Maturing a nanobody against a bacterial response regulator, variant by variant

The most distinctive residue of this site is a proline on an exposed loop of the target, a two-component system response regulator from an Acidobacteriota bacterium. The binder is a nanobody, numbered here sequentially along its chain.

Target sequence: MKILVVDDDPAMLIVAALALEKIGGHEVLQAQDGAEAIQCAKEKRPDAILMDMVMPDLDGPDVLEKLRAHEETGQIPVIFHTAKNSPSDVRSMLALGAKGVIGKPFDPLMLPGEIARILQS

Starting binder sequence: QVQLQESGGGLVQPGGSLTLSCAASGYDSIVLFSGWFRQAPGKENEGVAAILPAIGETTYADSVKGRFTISRDNAKDTVYLRMNSLKPEDTAIYYCASLRRSLRTGEKKLYWGQGTQVTVSS

Backbone model:
Amino acid sequence: MKILVVDDDPAMLIVAALALEKIGGHEVLQAQDGAEAIQCAKEKRPDAILMDMVMPDLDGPDVLEKLRAHEETGQIPVIFHTAKNSPSDVRSMLALGAKGVIGKPFDPLMLPGEIARILQS
Amino acid sequence: QVQLQESGGGLVQPGGSLTLSCAASGYDSIVLFSGWFRQAPGKENEGVAAILPAIGETTYADSVKGRFTISRDNAKDTVYLRMNSLKPEDTAIYYCASLRRSLRTGEKKLYWGQGTQVTVSS
């Protein structure tokens, strides 16, 4: 798959990309903020987006809302990855239209399997 | 606590080479990932290279691919960045980081070093 990873933390970005490419066998696109994420999603049309909830310009919910507003990006499944993963936090993110939630920090060896599970549910 | 200390930075001419080291000390932990990052003046911090020690897989930023090599000495708990064919654009503060699982608690945490300056100038 072509997966867009969005995170303003460069360590989370590169470790997710390494795991998804080398273990998951995916093509990975990277964005460091919400505006870059929206532009990349429109231009490259990823099959899924793994996105941080908290970012300094547009946060994850803002980016999700903007993606849903355009036909070419409105159907792309979005998985949030976040330190805020209590049951109520997860319910809130699913109610916003996220496909699923992955806790931060993730184990890089487990990440591709967690994404596959969420996308198949 | 785990502490990361970078070394090996300095001033070098274009086309030159440097090897950075990042030594870890503190609690026994399992290294889930190690990476090198850099921040040039007025720019955002960016990933340069990373390694997953459990499987030996690596990745590099496109701008350094073919010129830089990340490696790790597990016995010394030290990660290296060998930098060849250096360009003025490589001038930055270089940071190491590692994601570790504590053998005491199982808790995962991301640790950062304090940085080492690399300056590529004629």

That proline is P108. In the starting model, three binder leucines touched it: L32 in CDR1, L52 in CDR2 and L99 in CDR3. Nearby, the binder's F33 and F37 lay against A11 and I14 on a target helix, its E57 sat by K22, its R101 formed a salt bridge with D107, and its K108 touched P105 and hydrogen-bonded to that residue's backbone. Every structure and outcome here was computed, not measured, so experiments could disagree. Each variant was compared with the baseline, the best design so far.

1. The first variant carried A to L at position 50, L to F at position 99 and K to M at position 108. Relative to the baseline, the trio was predicted to strongly disfavor complex formation, so the baseline stayed. A50 had touched I14, while L99 and K108 had met the 105–108 loop. The new complex could not be modelled reliably, so its contacts are unknown. Bulk is one possible reason, L being much larger than A beside I14.

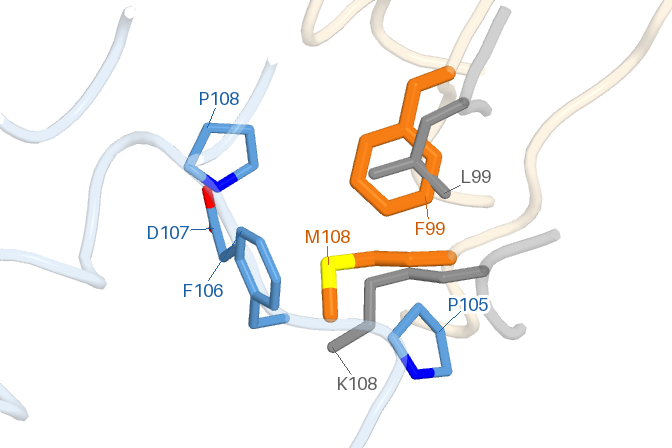
Positions 99 and 108 with F and M in orange, the old L and K in gray, and target residues P105, F106, D107 and P108 in blue. Throughout, dashed lines are the polar contacts of just the one model drawn; a bond that most other predictions lack is treated as absent in the text.

2. The next variant paired L to I at position 52 with T to L at position 59, both in CDR2. The pair was predicted to make the binder more potent than the baseline, and both mutations were carried forward. I52 kept the old contacts with L18 and P108. L59 still met L18 but exchanged I14 for A17. A greasier side chain beside A17 and L18 may have helped, though the two mutations were never separated.

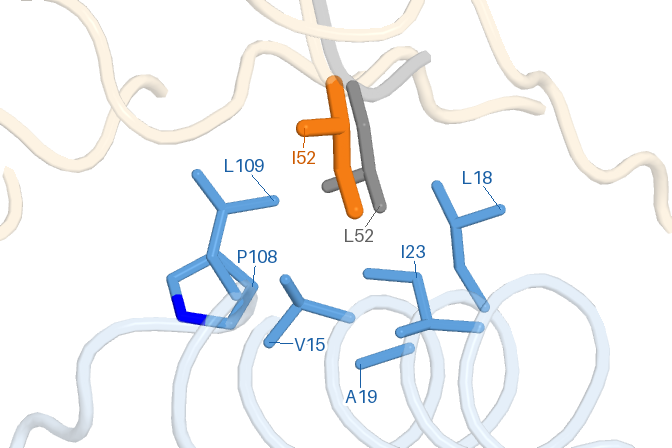
L to I at position 52, near target residues L18, P108 and L109.

3. This variant changed two CDR3 residues to tyrosine: L to Y at position 99 and K to Y at position 108. By prediction, the binder plausibly bound the target about as well as before, and the baseline was kept. Y99 left P105 for M12 and P108, and its side chain hydrogen-bonded to the backbone of F106. Y108 held K108's contacts with P105 and F106. However, R101 lost its salt bridge with D107 and I52 lost P108, so gains and losses may have balanced.

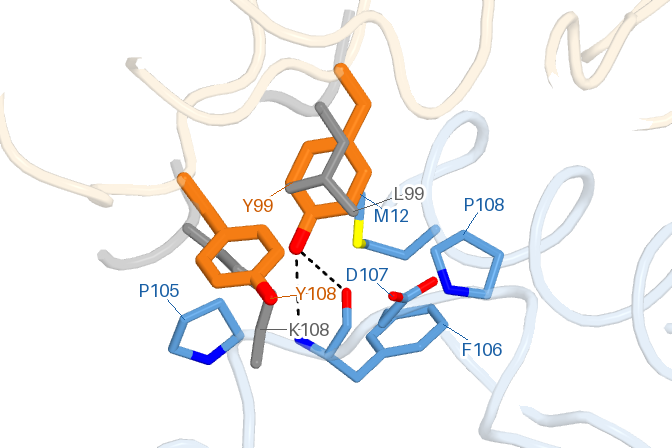
L to Y at position 99 and K to Y at position 108, with target residues M12, P105, F106, D107 and P108.

4. Here F to M at position 33, in CDR1, joined L to Y at position 99, while K108 stayed. Introduced together, they were predicted to impair binding severely, and neither was kept. M33 held V15 but lost A11. Y99 touched V15, P105 and P108 and hydrogen-bonded to the backbone of F106, while I52 lost P108. With so much gained at position 99, the contacts do not explain the size of the drop.

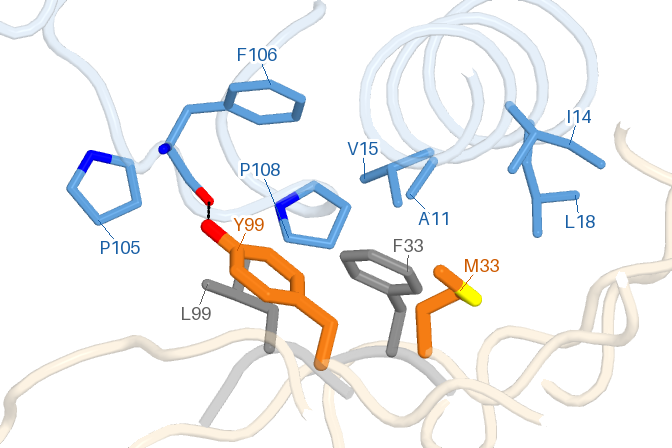
F to M at position 33 and L to Y at position 99, with target residues A11, V15, P105, F106 and P108.

5. I to T at position 30, in CDR1, was tried with L to Y at position 99. Relative to the baseline, the pair was predicted to disfavor the complex strongly, and the baseline stood. Neither I30 nor T30 had a lasting contact with the target. Y99 reached P105, F106 and P108, again with a hydrogen bond to the F106 backbone, and I52 again lost P108. These contacts do not account for the result either.

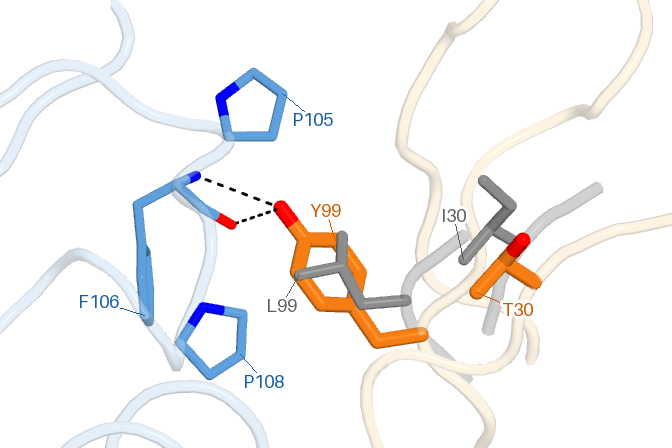
I to T at position 30 and L to Y at position 99, with target residues P105, F106 and P108.

6. Three mutations came next: F to Y at position 33, I to W at position 52 and A to F at position 54. They were predicted to make the binder far less potent than the baseline, which was retained. F33 had touched A11 and V15, I52 had touched L18 and P108, and A54 had only grazed L109. The model gave no trustworthy placement for the new side chains. Added bulk at all three positions may have crowded the interface.

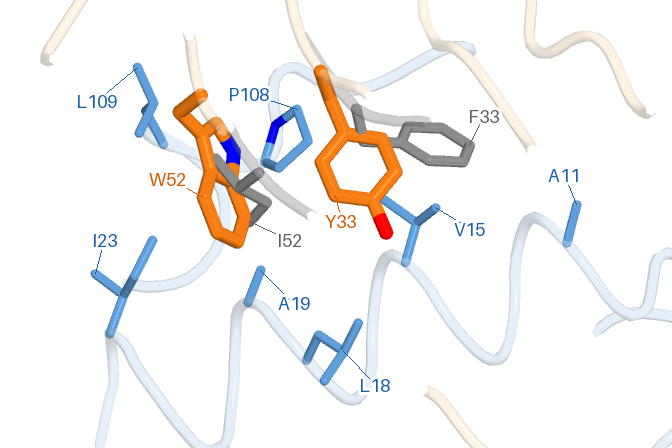
F to Y at position 33 and I to W at position 52, near target residues A11, V15, L18 and P108.

7. This variant combined L to F at position 99 with K to L at position 109. By prediction, the binder plausibly bound the target much worse, and neither mutation was kept. F99 held the contact with P105, while L109 lost the faint touch K109 had made there. So small a change in contacts does not explain so large a fall.

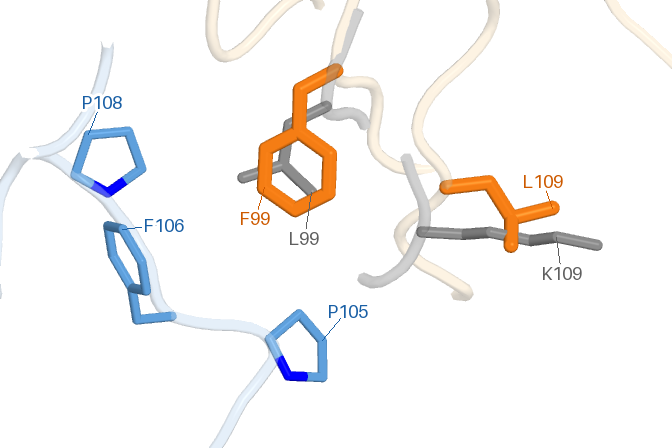
L to F at position 99 and K to L at position 109, with target residues P105, F106 and P108.

8. F to M at position 33, L to Y at position 99 and K to Y at position 108 were now combined. Together they were predicted to improve binding, and all three joined the baseline. M33 kept A11 and V15; Y99 met M12 and P108 and hydrogen-bonded to the F106 backbone; Y108 covered P105 and F106. The R101 salt bridge with D107 was lost. Y108 was the only difference from variant 4, and M33 the only difference from variant 3, so each appears to have helped in this company.

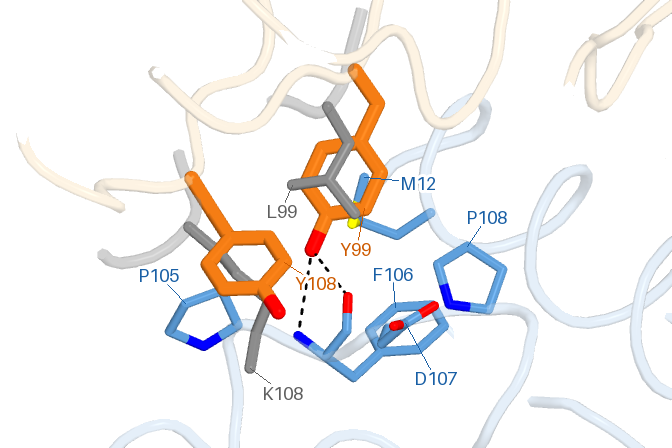
L to Y at position 99 and K to Y at position 108, with target residues M12, P105, F106, D107 and P108.

9. E to D at position 57, in CDR2, accompanied Y to T at position 108. Relative to the baseline, the pair was predicted to disfavor binding strongly, and it was dropped. D57 still met K22, but T108 kept only P105 and lost F106. The salt bridge between R101 and D107 returned without rescuing the prediction. Losing the aromatic ring at position 108 may have mattered.

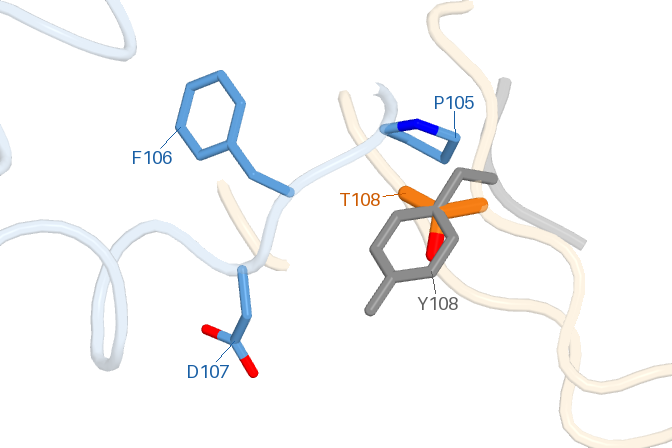
Y to T at position 108, with target residues P105, F106 and D107.

10. E to D at position 57 returned, this time with L to N at position 110 in CDR3. The prediction was a far less potent binder, and the baseline was unchanged. D57 again held K22. L110 had rested on A11 and M12, whereas N110 only skimmed them and D9. A strongly polar amide may suit those greasy neighbors poorly.

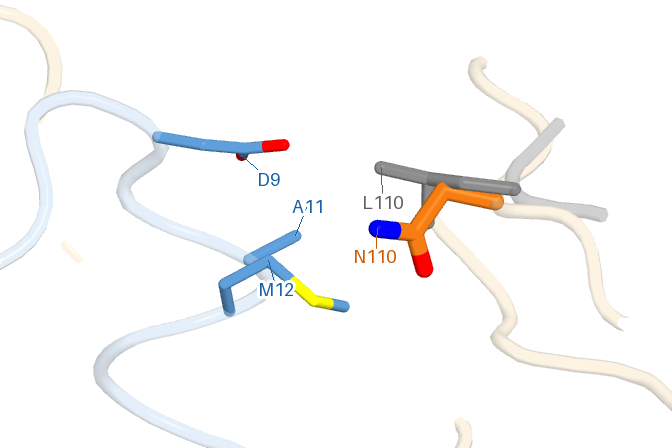
L to N at position 110, with target residues D9, A11 and M12.

11. Two arginines were introduced, E to R at position 57 and L to R at position 110. With both in place, the binder was predicted to bind much worse, and neither was kept. E57 had sat by K22, and L110 by A11 and M12; the new contacts could not be modelled with confidence. R57 would probably have set positive charge against the positive K22.

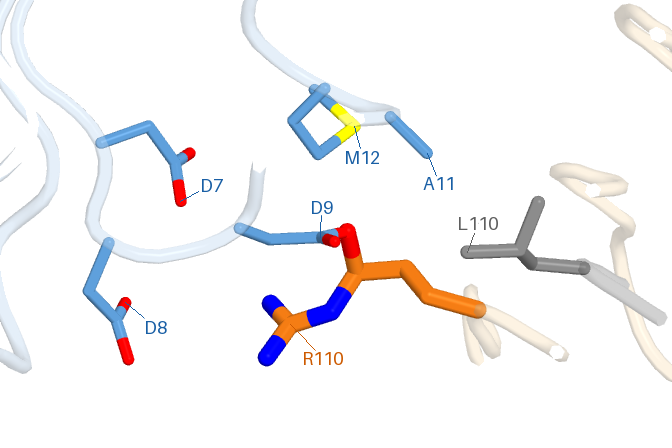
L to R at position 110, near target residues D7, D8, D9, A11 and M12.

12. I to T at position 30 was paired with L to T at position 110. Introduced into this binder, they were predicted to improve binding, and both were carried forward. Position 30 still had no steady contact, and T110 met A11 and M12 more weakly than L110 had. W112 gained P10, but that alone hardly explains the gain, and the two mutations were not separated.

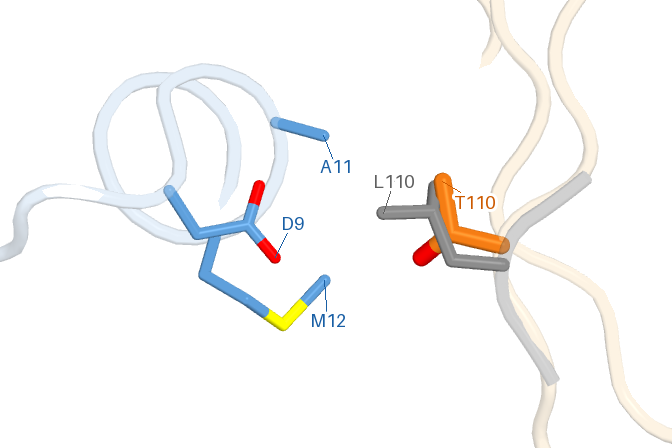
L to T at position 110, with target residues D9, A11 and M12.

13. A to V at position 50 was tested with Y to I at position 108. Relative to the baseline, the two were predicted to disfavor the complex strongly, and the baseline remained. V50 kept I14 and added L18, and I108 still covered P105 and F106. M33 lost A11 and I52 lost A19, while R101 regained D107. The missing aromatic ring at position 108 is again a possible cause.

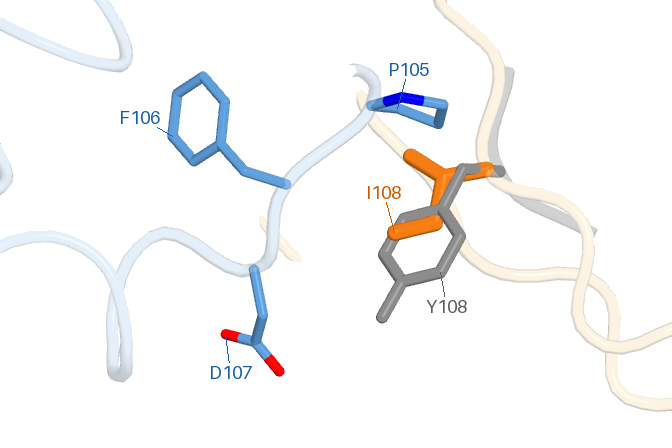
Y to I at position 108, with target residues P105, F106 and D107.

14. This variant joined I to K at position 51, in CDR2, with Y to G at position 99. The prediction was a far less potent binder, and both were discarded. I51 had only brushed L18, while Y99 had met M12 and P108 and hydrogen-bonded to the F106 backbone. The new pose was too uncertain to read, but G has no side chain with which to replace those contacts.

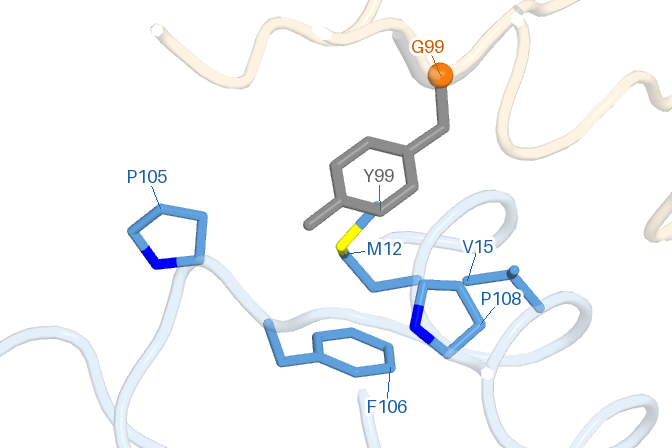
Y to G at position 99, laid onto the earlier design's pose, with target residues M12, F106 and P108.

15. The last variant carried E to Q at position 57 and T to Y at position 58. By prediction, the binder plausibly bound the target worse, and the baseline held. Q57 still touched K22, and Y58, like T58, only grazed L18 and K22. Q lacks the negative charge that E sets opposite K22, which may have counted.

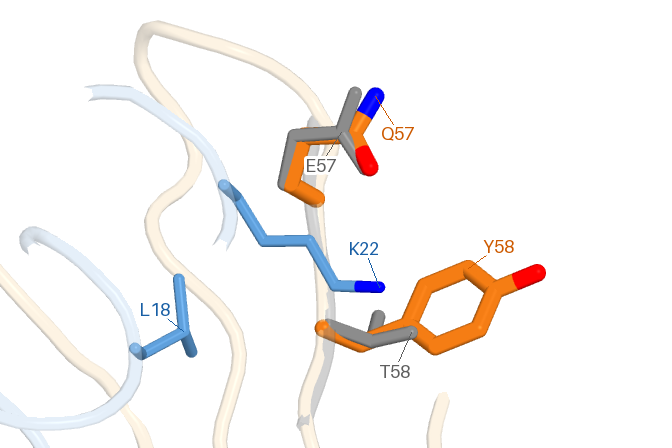
E to Q at position 57 and T to Y at position 58, with target residues L18 and K22.

The best design was therefore variant 12, predicted to bind far better than the starting binder. It carries T30, M33, I52, L59, Y99, Y108 and T110.

Final binder sequence: QVQLQESGGGLVQPGGSLTLSCAASGYDSTVLMSGWFRQAPGKENEGVAAIIPAIGETLYADSVKGRFTISRDNAKDTVYLRMNSLKPEDTAIYYCASYRRSLRTGEYKTYWGQGTQVTVSS

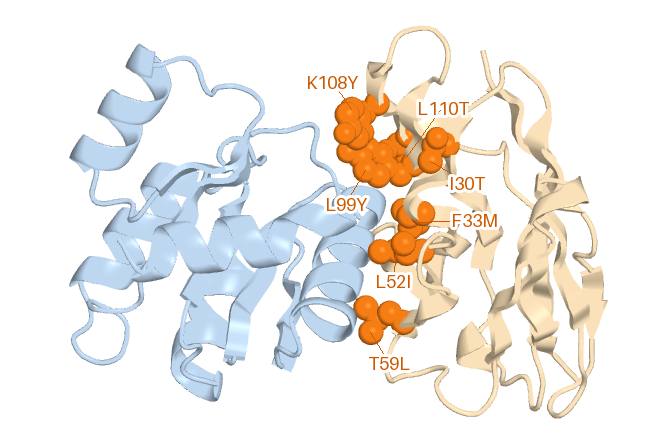
The whole final complex, with the target in pale blue, the binder in pale orange and the side chains changed from the start as orange spheres.

What this target wants, as far as the predictions show, is a greasy binder surface over its helices and tyrosines over its 105–108 loop. They favor M33 against A11 and V15, with I52 and L59 along A17, L18 and A19. Y99 and Y108 worked as a pair: Y99 without Y108 fell far behind each time, and T or I at position 108 did too, though always beside another mutation. The R101 salt bridge with D107 seems dispensable, since the better designs lacked it. The predictions also favor a small A at position 50 and E57 facing K22; every replacement there ranked lower, but never when tested alone. At position 110, T was accepted, while N and R came with large losses. Best avoided are extra bulk in CDR2, positive charge near K22 and, by simple charge logic, more negative charge near the target's D33, which already lies close to the binder's E44.